Side-chain replacements in a minibinder against gluconokinase

An arginine at the end of the first strand of gluconokinase from Actinomycetota marks the site considered here, which spans that arginine-rich strand and the nearby C-terminal helix. All structures and binding outcomes below are computed, and none comes from an assay.

Target sequence: MRLRRAGAADPAGRTSILVVIGPAGSGKSTVAAALADELGWRFEDADALHSPDALDKIAAGEPLTEADRAPWLARVADVIDGALDQAGSLVIACSALRRAYRDELRRPAVEFIHLGVPEAQLAERLRTREAHFAGPEILASQLEIFEPLEPHERGLTVDGALAAADVVDSILASLVLSA

Starting binder, 68 residues: MIRRIRVEVDPEDVHGSDNLAKAFREARRKGYTNFNVFVDDDGRHYLVFFDKDGEPAMVVQYLPASQR

Here is the predicted structure of the unmutated complex.
């Protein structure tokens, strides 16, 4: 039987940017990198876009303020817009935990993927990691500000407690089903 | 992701599924690392996994959310 590729005739409104969100310990970087590899898309990690001063705060266990986050979100938005300007595709790991942060990144081609992991499991993952970028104080501050994806937001919440390969498979399945 | 715009598949190799996550897991277990979505002349949707030589190796018919 002959089959033709779906979506080849209508790329408008299609997702070309995936923002994988979750607090420290959620595995967002691991999942985002693997997801990008499966899709043949670029991978970026928004943690690399913090200012040197913000990175020093994170290393010291000091929570970030909204003043720290604003220039960071602007740089994340610039990376997204750069990919869109080049008609490229991107998976980016970004904590984007508040609705207002997601609004700064929101474009028609952007979809948010939230890795749902119970708090106790997040804390345990951070305790067992040998190289800690974010400590318990950073996790606590992130959970304090966390706002779940709202029903009207273009995005998915998946079970991030699964093994990383199973998380990626569930994301891919959801994207294929909703495409 | 496979960039081919057309494929030929054996109808006997096509299986229906209501659980695409299972299909992805099975494909991973079999080493099929590339996939894309295809349609037939009647608009039916197929998730096609490809082997390392780029040949169709696993074909899953599914109902997209827009047609439910």

Binder residues are spelled out, while three-letter names such as Arg5 denote the target. Each round is made from, and compared with, the best design so far, called the parent sequence.

Round 1 changes three strand residues: arginine 4 to glutamate, valine 37 to threonine and phenylalanine 38 to tyrosine. These respectively graze Arg5, contact Ala6 and Val176, and cover Leu3 through Arg5. Predicted binding moves upward, and the variant becomes the parent sequence. Glutamate 4 forms a salt bridge with Arg2, threonine 37 reaches Ala179, and tyrosine 38 keeps the ring's contacts. The strand pairing shifts, joining isoleucine 5 to Leu3. Removing a positive charge beside a basic strand plausibly helps, though no replacement is isolated.

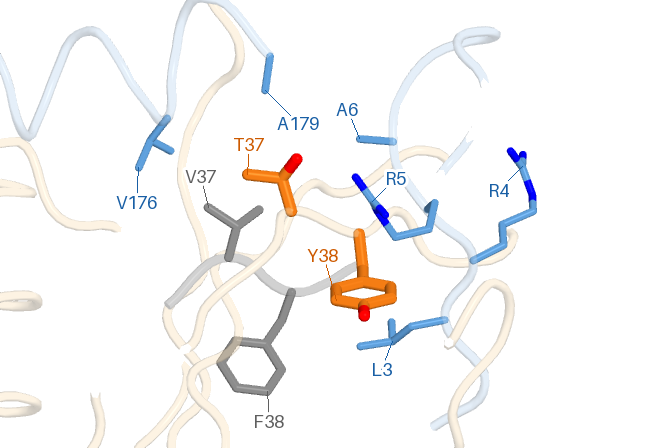
Valine 37 to threonine and phenylalanine 38 to tyrosine near Leu3 through Ala6, with old side chains gray, new ones orange and target residues blue. Only one of the repeated predictions is pictured each time, with dashes for its possible hydrogen bonds; the text follows the consensus of the predictions, so the two can differ.

Round 2 changes arginine 3 to asparagine, isoleucine 5 to threonine, threonine 37 to arginine and leucine 63 to isoleucine. The first three pair through their backbones with Arg5, Leu3 and Ala6, and the last skims Leu177. In this binder, the set leaves predicted binding about level, and the parent sequence stays. Arginine 37 hydrogen-bonds to the backbone of Ala8, Asp10 and Pro11, but the pairing shifts and the Arg2 bridge from glutamate 4 disappears. Gains and losses may cancel.

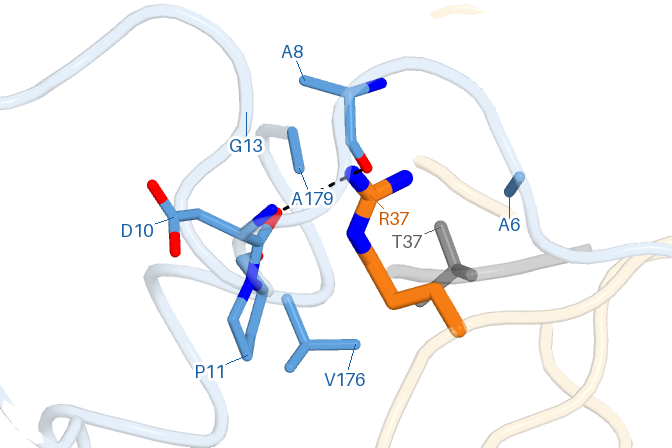
Threonine 37 to arginine near Ala8, Asp10 and Pro11.

Round 3 changes isoleucine 5 to phenylalanine, phenylalanine 24 to tyrosine, asparagine 34 to aspartate and arginine 68 to histidine. Isoleucine 5 rests against Leu3, helical phenylalanine 24 meets Leu39, Leu172 and Val176, and the two loop residues are peripheral. According to the model, the set likely diminishes binding greatly. No reliable complex emerges. A hydroxyl in the hydrophobic patch or a bulkier strand residue could be responsible.

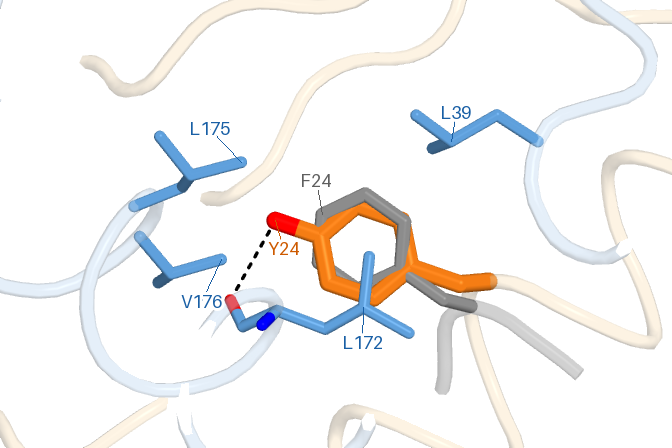
Phenylalanine 24 to tyrosine near Leu39, Leu172 and Val176.

Round 4 changes valine 7 to tyrosine, tyrosine 62 to isoleucine and leucine 63 to methionine. Valine 7 pairs with Met1 and touches Leu3, while tyrosine 62 covers Val176 and Leu177 beside the marginal leucine. Together they push predicted binding far downward. The binder's placement becomes uncertain, so crowding at the strand and lost cover on the helix are only conjectures.

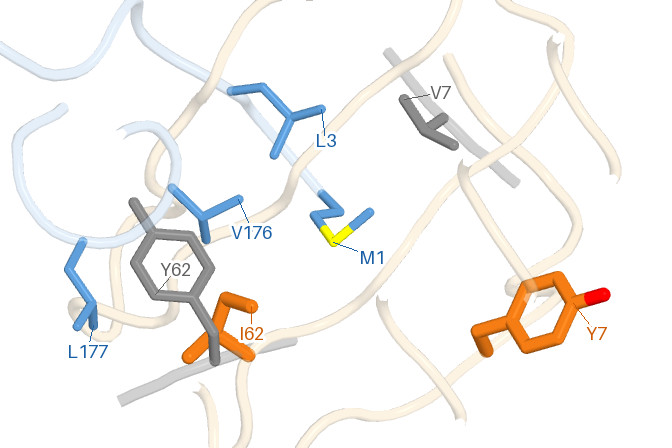
Tyrosine 62 to isoleucine and valine 7 to tyrosine, with Met1, Leu3, Val176 and Leu177.

Round 5 changes isoleucine 2 to tyrosine, alanine 21 to glutamine, valine 39 to isoleucine and histidine 45 to aspartate. Alanine 21 sits against Asp169 and Leu172, valine 39 pairs with Arg4 and touches Ala6, and the others brush Arg5 and Ala6. The set seems to hurt modelled binding severely. No dependable arrangement is found, perhaps because positions 21 and 39 have little spare room.

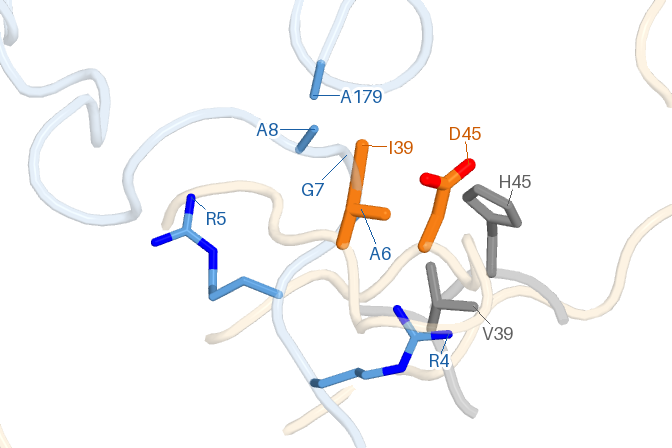
Valine 39 to isoleucine and histidine 45 to aspartate, overlaid on the earlier pose near Arg4 and Ala6.

Round 6 changes arginine 25 to histidine, tyrosine 62 to phenylalanine, proline 64 to tyrosine and arginine 68 to tryptophan. Arginine 25 bridges to Asp169, and the other three lie by Leu177, only the tyrosine closely. Introduced into the binder, they give a predicted affinity that is badly compromised. The complex is too uncertain to interpret, although histidine, shorter and mostly neutral, would be a poor partner for Asp169.

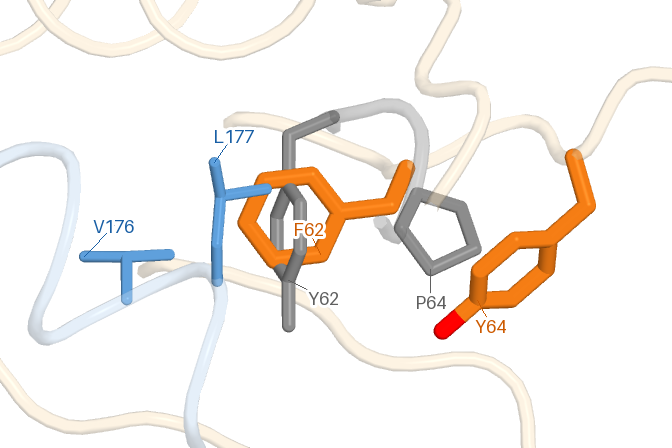
Tyrosine 62 to phenylalanine and proline 64 to tyrosine near Val176 and Leu177.

Round 7 changes valine 7 to leucine, alanine 21 to lysine, asparagine 36 to leucine and leucine 63 to phenylalanine. Valine 7, alanine 21 and leucine 63 adjoin Leu3, Asp169 and Leu177, respectively, and asparagine 36 hydrogen-bonds to Arg5 and touches Arg14. The direction of predicted binding is steeply downward. Lysine 21 bonds to Ser170, but leucine 36 loses the hydrogen bond and Arg14, and phenylalanine 24 leaves Leu39. A nonpolar side chain probably suits the two arginines poorly.

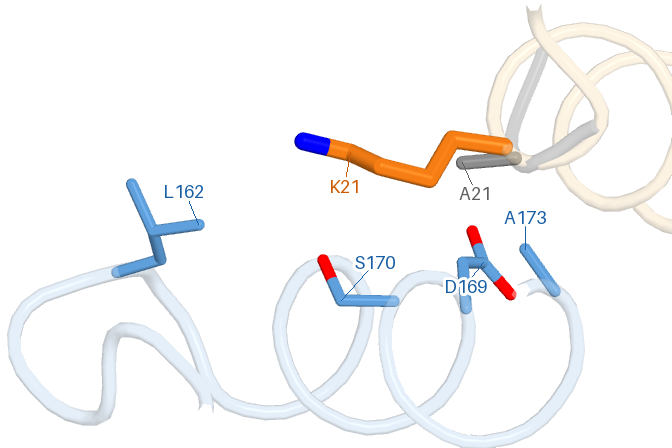
Alanine 21 to lysine near Asp169 and Ser170, with the old binder superposed on the new pose.

Round 8 changes isoleucine 2 to valine, glutamate 4 to methionine, tyrosine 38 to phenylalanine and aspartate 41 to glutamate. Both acids bridge to Arg2, the tyrosine covers Leu3 through Arg5, and the isoleucine is peripheral. In this binder, the set reduces predicted binding. Both bridges vanish, phenylalanine 38 makes only glancing contact, and asparagine 36 releases Arg5. Since phenylalanine fits closely in the starting design, the loosening may reflect the lost bridges.

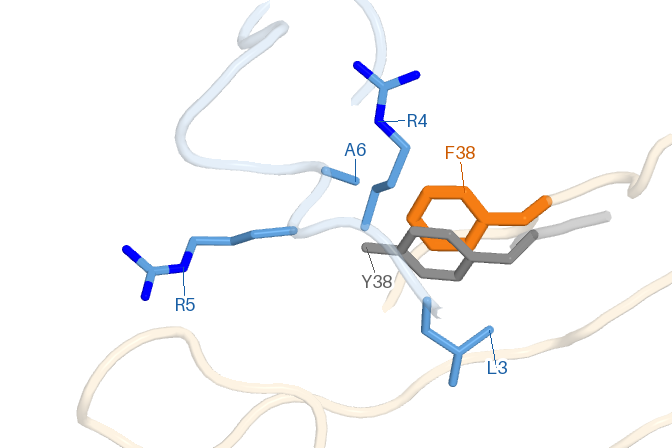
Tyrosine 38 to phenylalanine beside Leu3 through Ala6.

Round 9 changes methionine 1 to isoleucine, arginine 25 to histidine, aspartate 40 to glutamate and tyrosine 46 to aspartate. Methionine 1 touches Pro11 and Ala12, arginine 25 bridges to Asp169, aspartate 40 skims the target strand, and tyrosine 46 cradles Met1 and Leu3. The model indicates that binding likely falls sharply. The binder docks differently, with histidine 25 grazing Asp166 and Asp169 and the other three disengaged. Placing a charge against hydrophobic side chains is a plausible cause.

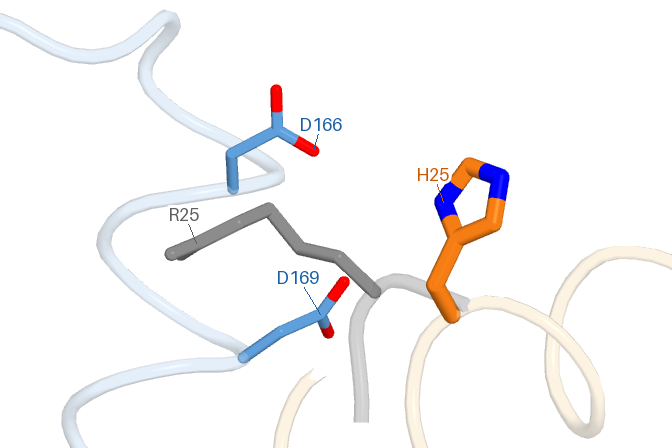
Arginine 25 to histidine near Asp166 and Asp169, with the old binder superposed on the new pose.

Round 10 changes glutamate 4 to lysine, valine 39 to asparagine, aspartate 40 to glutamate and proline 64 to glutamine. Glutamate 4 engages Arg2, valine 39 pairs with Arg4, and the others make faint contacts. Overall, the set drives predicted binding far downward. Lysine 4 finds no partner, asparagine 39 bonds to the Ala179 backbone instead, and pairing with Leu3 and Arg5 is lost. Disrupted strand pairing likely outweighs the contact glutamine 64 gains with Leu177.

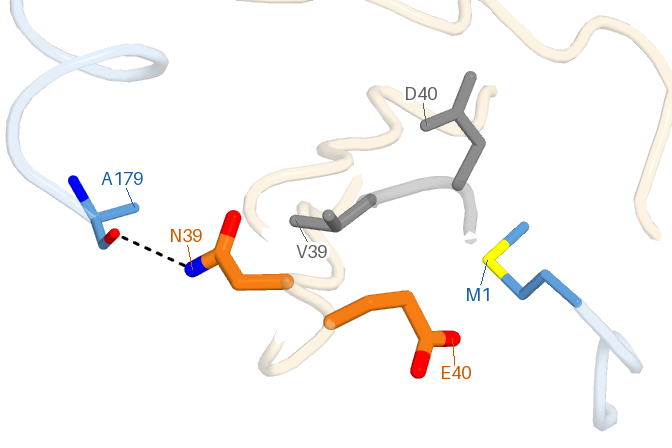
Valine 39 to asparagine and aspartate 40 to glutamate, with Met1 and Ala179 and the old binder superposed.

Round 11 changes threonine 37 to arginine, tyrosine 38 to leucine, aspartate 41 to glycine and tyrosine 46 to phenylalanine. The threonine pairs with Ala6, the aspartate bridges to Arg2, and both tyrosines flank Leu3. The set appears to harm modelled binding greatly. Leucine 38 and phenylalanine 46 keep their contacts, but both Arg2 bridges disappear and arginine 37 approaches the like-charged Arg154. Since round 2 accommodates that arginine, leaving Arg2 unpaired may matter more.

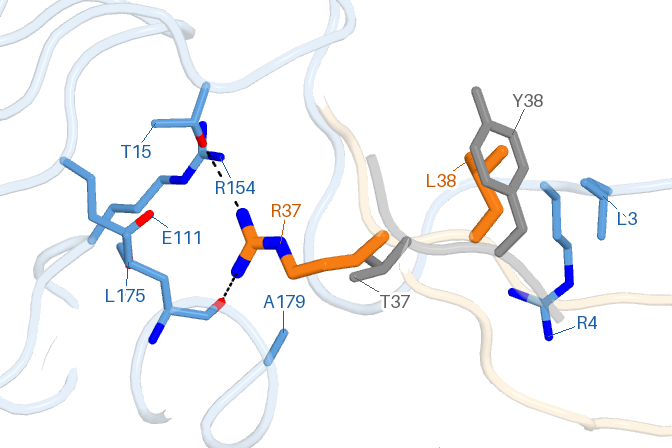
Threonine 37 to arginine and tyrosine 38 to leucine, with Leu3, Arg4, Arg154 and Leu175.

Round 12 changes glutamate 4 to arginine, arginine 6 to glutamate and aspartate 13 to arginine. The first bridges to Arg2, the second grazes Met1, and the third has no lasting contact. Introduced together, they give a predicted affinity that is roughly conserved, and the parent sequence stays. The strand returns to its starting register, with glutamate 6 against Arg4. The bridge from position 4 thus seems dispensable, perhaps because a nearby acid compensates.

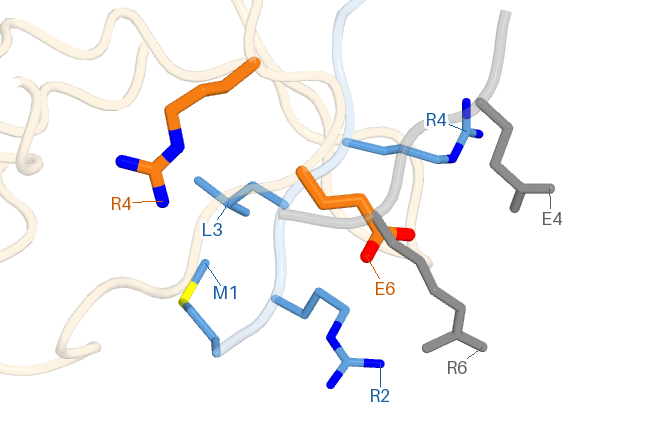
Arginine 6 to glutamate and glutamate 4 to arginine beside Met1 through Arg4.

Round 13 changes alanine 21 to arginine, tyrosine 38 to leucine, tyrosine 46 to phenylalanine and leucine 47 to phenylalanine. The alanine and leucine face the target helix at Leu172 and Val176, and the tyrosines flank Leu3. Predicted binding heads far downward. No trustworthy complex results. The same tyrosine replacements keep their contacts in round 11, so added bulk against the helix is a suspect.

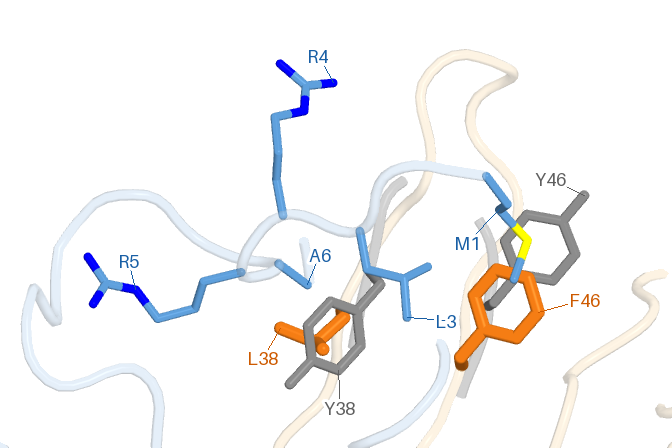
Tyrosine 38 to leucine and tyrosine 46 to phenylalanine near Met1, Leu3 and Arg5.

Round 14 changes aspartate 10 to glutamate, serine 17 to lysine, threonine 33 to arginine and aspartate 40 to serine. The first two lack stable contacts, loop threonine 33 meets Gly40 and Trp41, and aspartate 40 skims the target strand. In this binder, the set boosts predicted binding and becomes the parent sequence. Arginine 33 bridges to Asp37, helical lysine 17 lies against Leu177, and phenylalanine 24 trades Leu39 for Asp169 and Ala173. The long basic side chains probably help by reaching new partners.

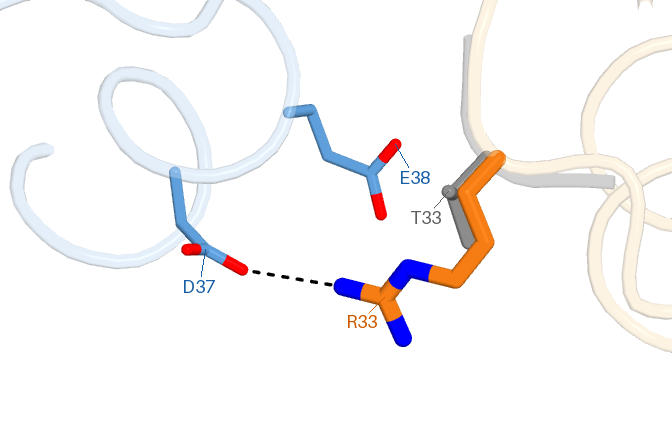
Threonine 33 to arginine near Asp37 and Glu38, with the old binder superposed on the new pose.

Round 15 changes histidine 15 to aspartate, asparagine 36 to aspartate, leucine 63 to isoleucine and alanine 65 to glutamate. Asparagine 36 hydrogen-bonds to Arg5, alanine 65 bonds through its backbone to Leu177, and the others contribute little contact. By the model's account, the set likely enhances binding, and it is carried forward. Aspartate 36 bridges to Arg5 and Arg14, while glutamate 65 keeps its bond and settles against Leu177 and Ser178. An acid between two arginines is the likeliest contributor.

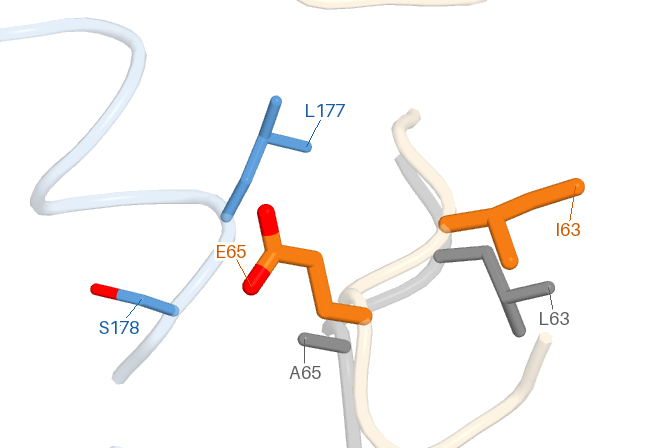
Alanine 65 to glutamate and leucine 63 to isoleucine near Leu177 and Ser178.

Round 16 changes arginine 6 to glutamate, lysine 17 to glutamate and arginine 33 to threonine. These respectively graze Met1, contact Ser174 and Leu177, and bridge to Asp37. Together they send predicted binding far downward. Glutamate 6 meets Arg2, glutamate 17 touches Ala173 and Leu177, and threonine 33 returns to Gly40 and Trp41. Losing the Asp37 bridge and adding negative charge near an acidic helix may explain the drop.

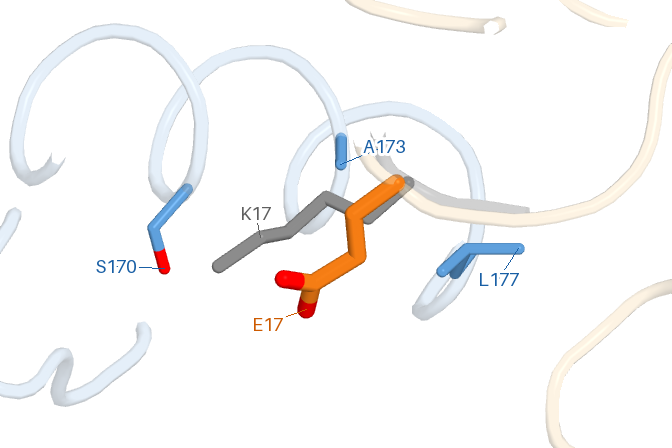
Lysine 17 to glutamate near Ser170, Ala173 and Leu177, with the old binder superposed on the new pose.

The best design combines the replacements of rounds 1, 14 and 15. It is predicted to bind far better than the starting binder, with a confidently modelled interface.

Final sequence: MIREIRVEVEPEDVDGKDNLAKAFREARRKGYRNFDTYVSDDGRHYLVFFDKDGEPAMVVQYIPESQR

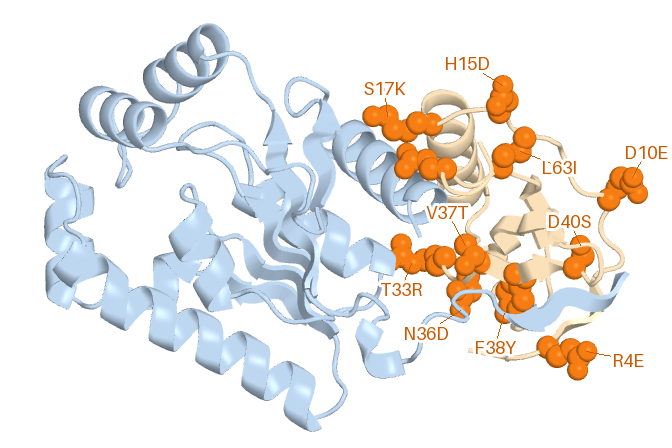
The final complex, with the target pale blue, the binder pale orange and side chains that differ from the start as orange spheres.

The predictions favor a binder that pairs with both edges of the target's first strand, through positions 3, 5 and 7 on one side and 37 and 39 on the other. Compact branched side chains suit positions 5, 7 and 39, with tyrosines 38 and 46 covering Leu3. On the target helix, leucine 20, phenylalanine 24 and tyrosine 62 bury the patch around Val176, alanine 21 stays small, and lysine 17 and glutamate 65 flank Leu177.

Charges are best matched locally, with acids at 4 and 41 for Arg2, an acid at 36 for Arg5 and Arg14, and arginines at 28 and 33 for Asp169, Glu38 and Asp37. Because replacements always come in groups, these preferences remain inferences. The predictions disfavor bulk at 7 or 21, polar residues at 39, charge at 46, an acid at 17, and loss of both bridges to Arg2.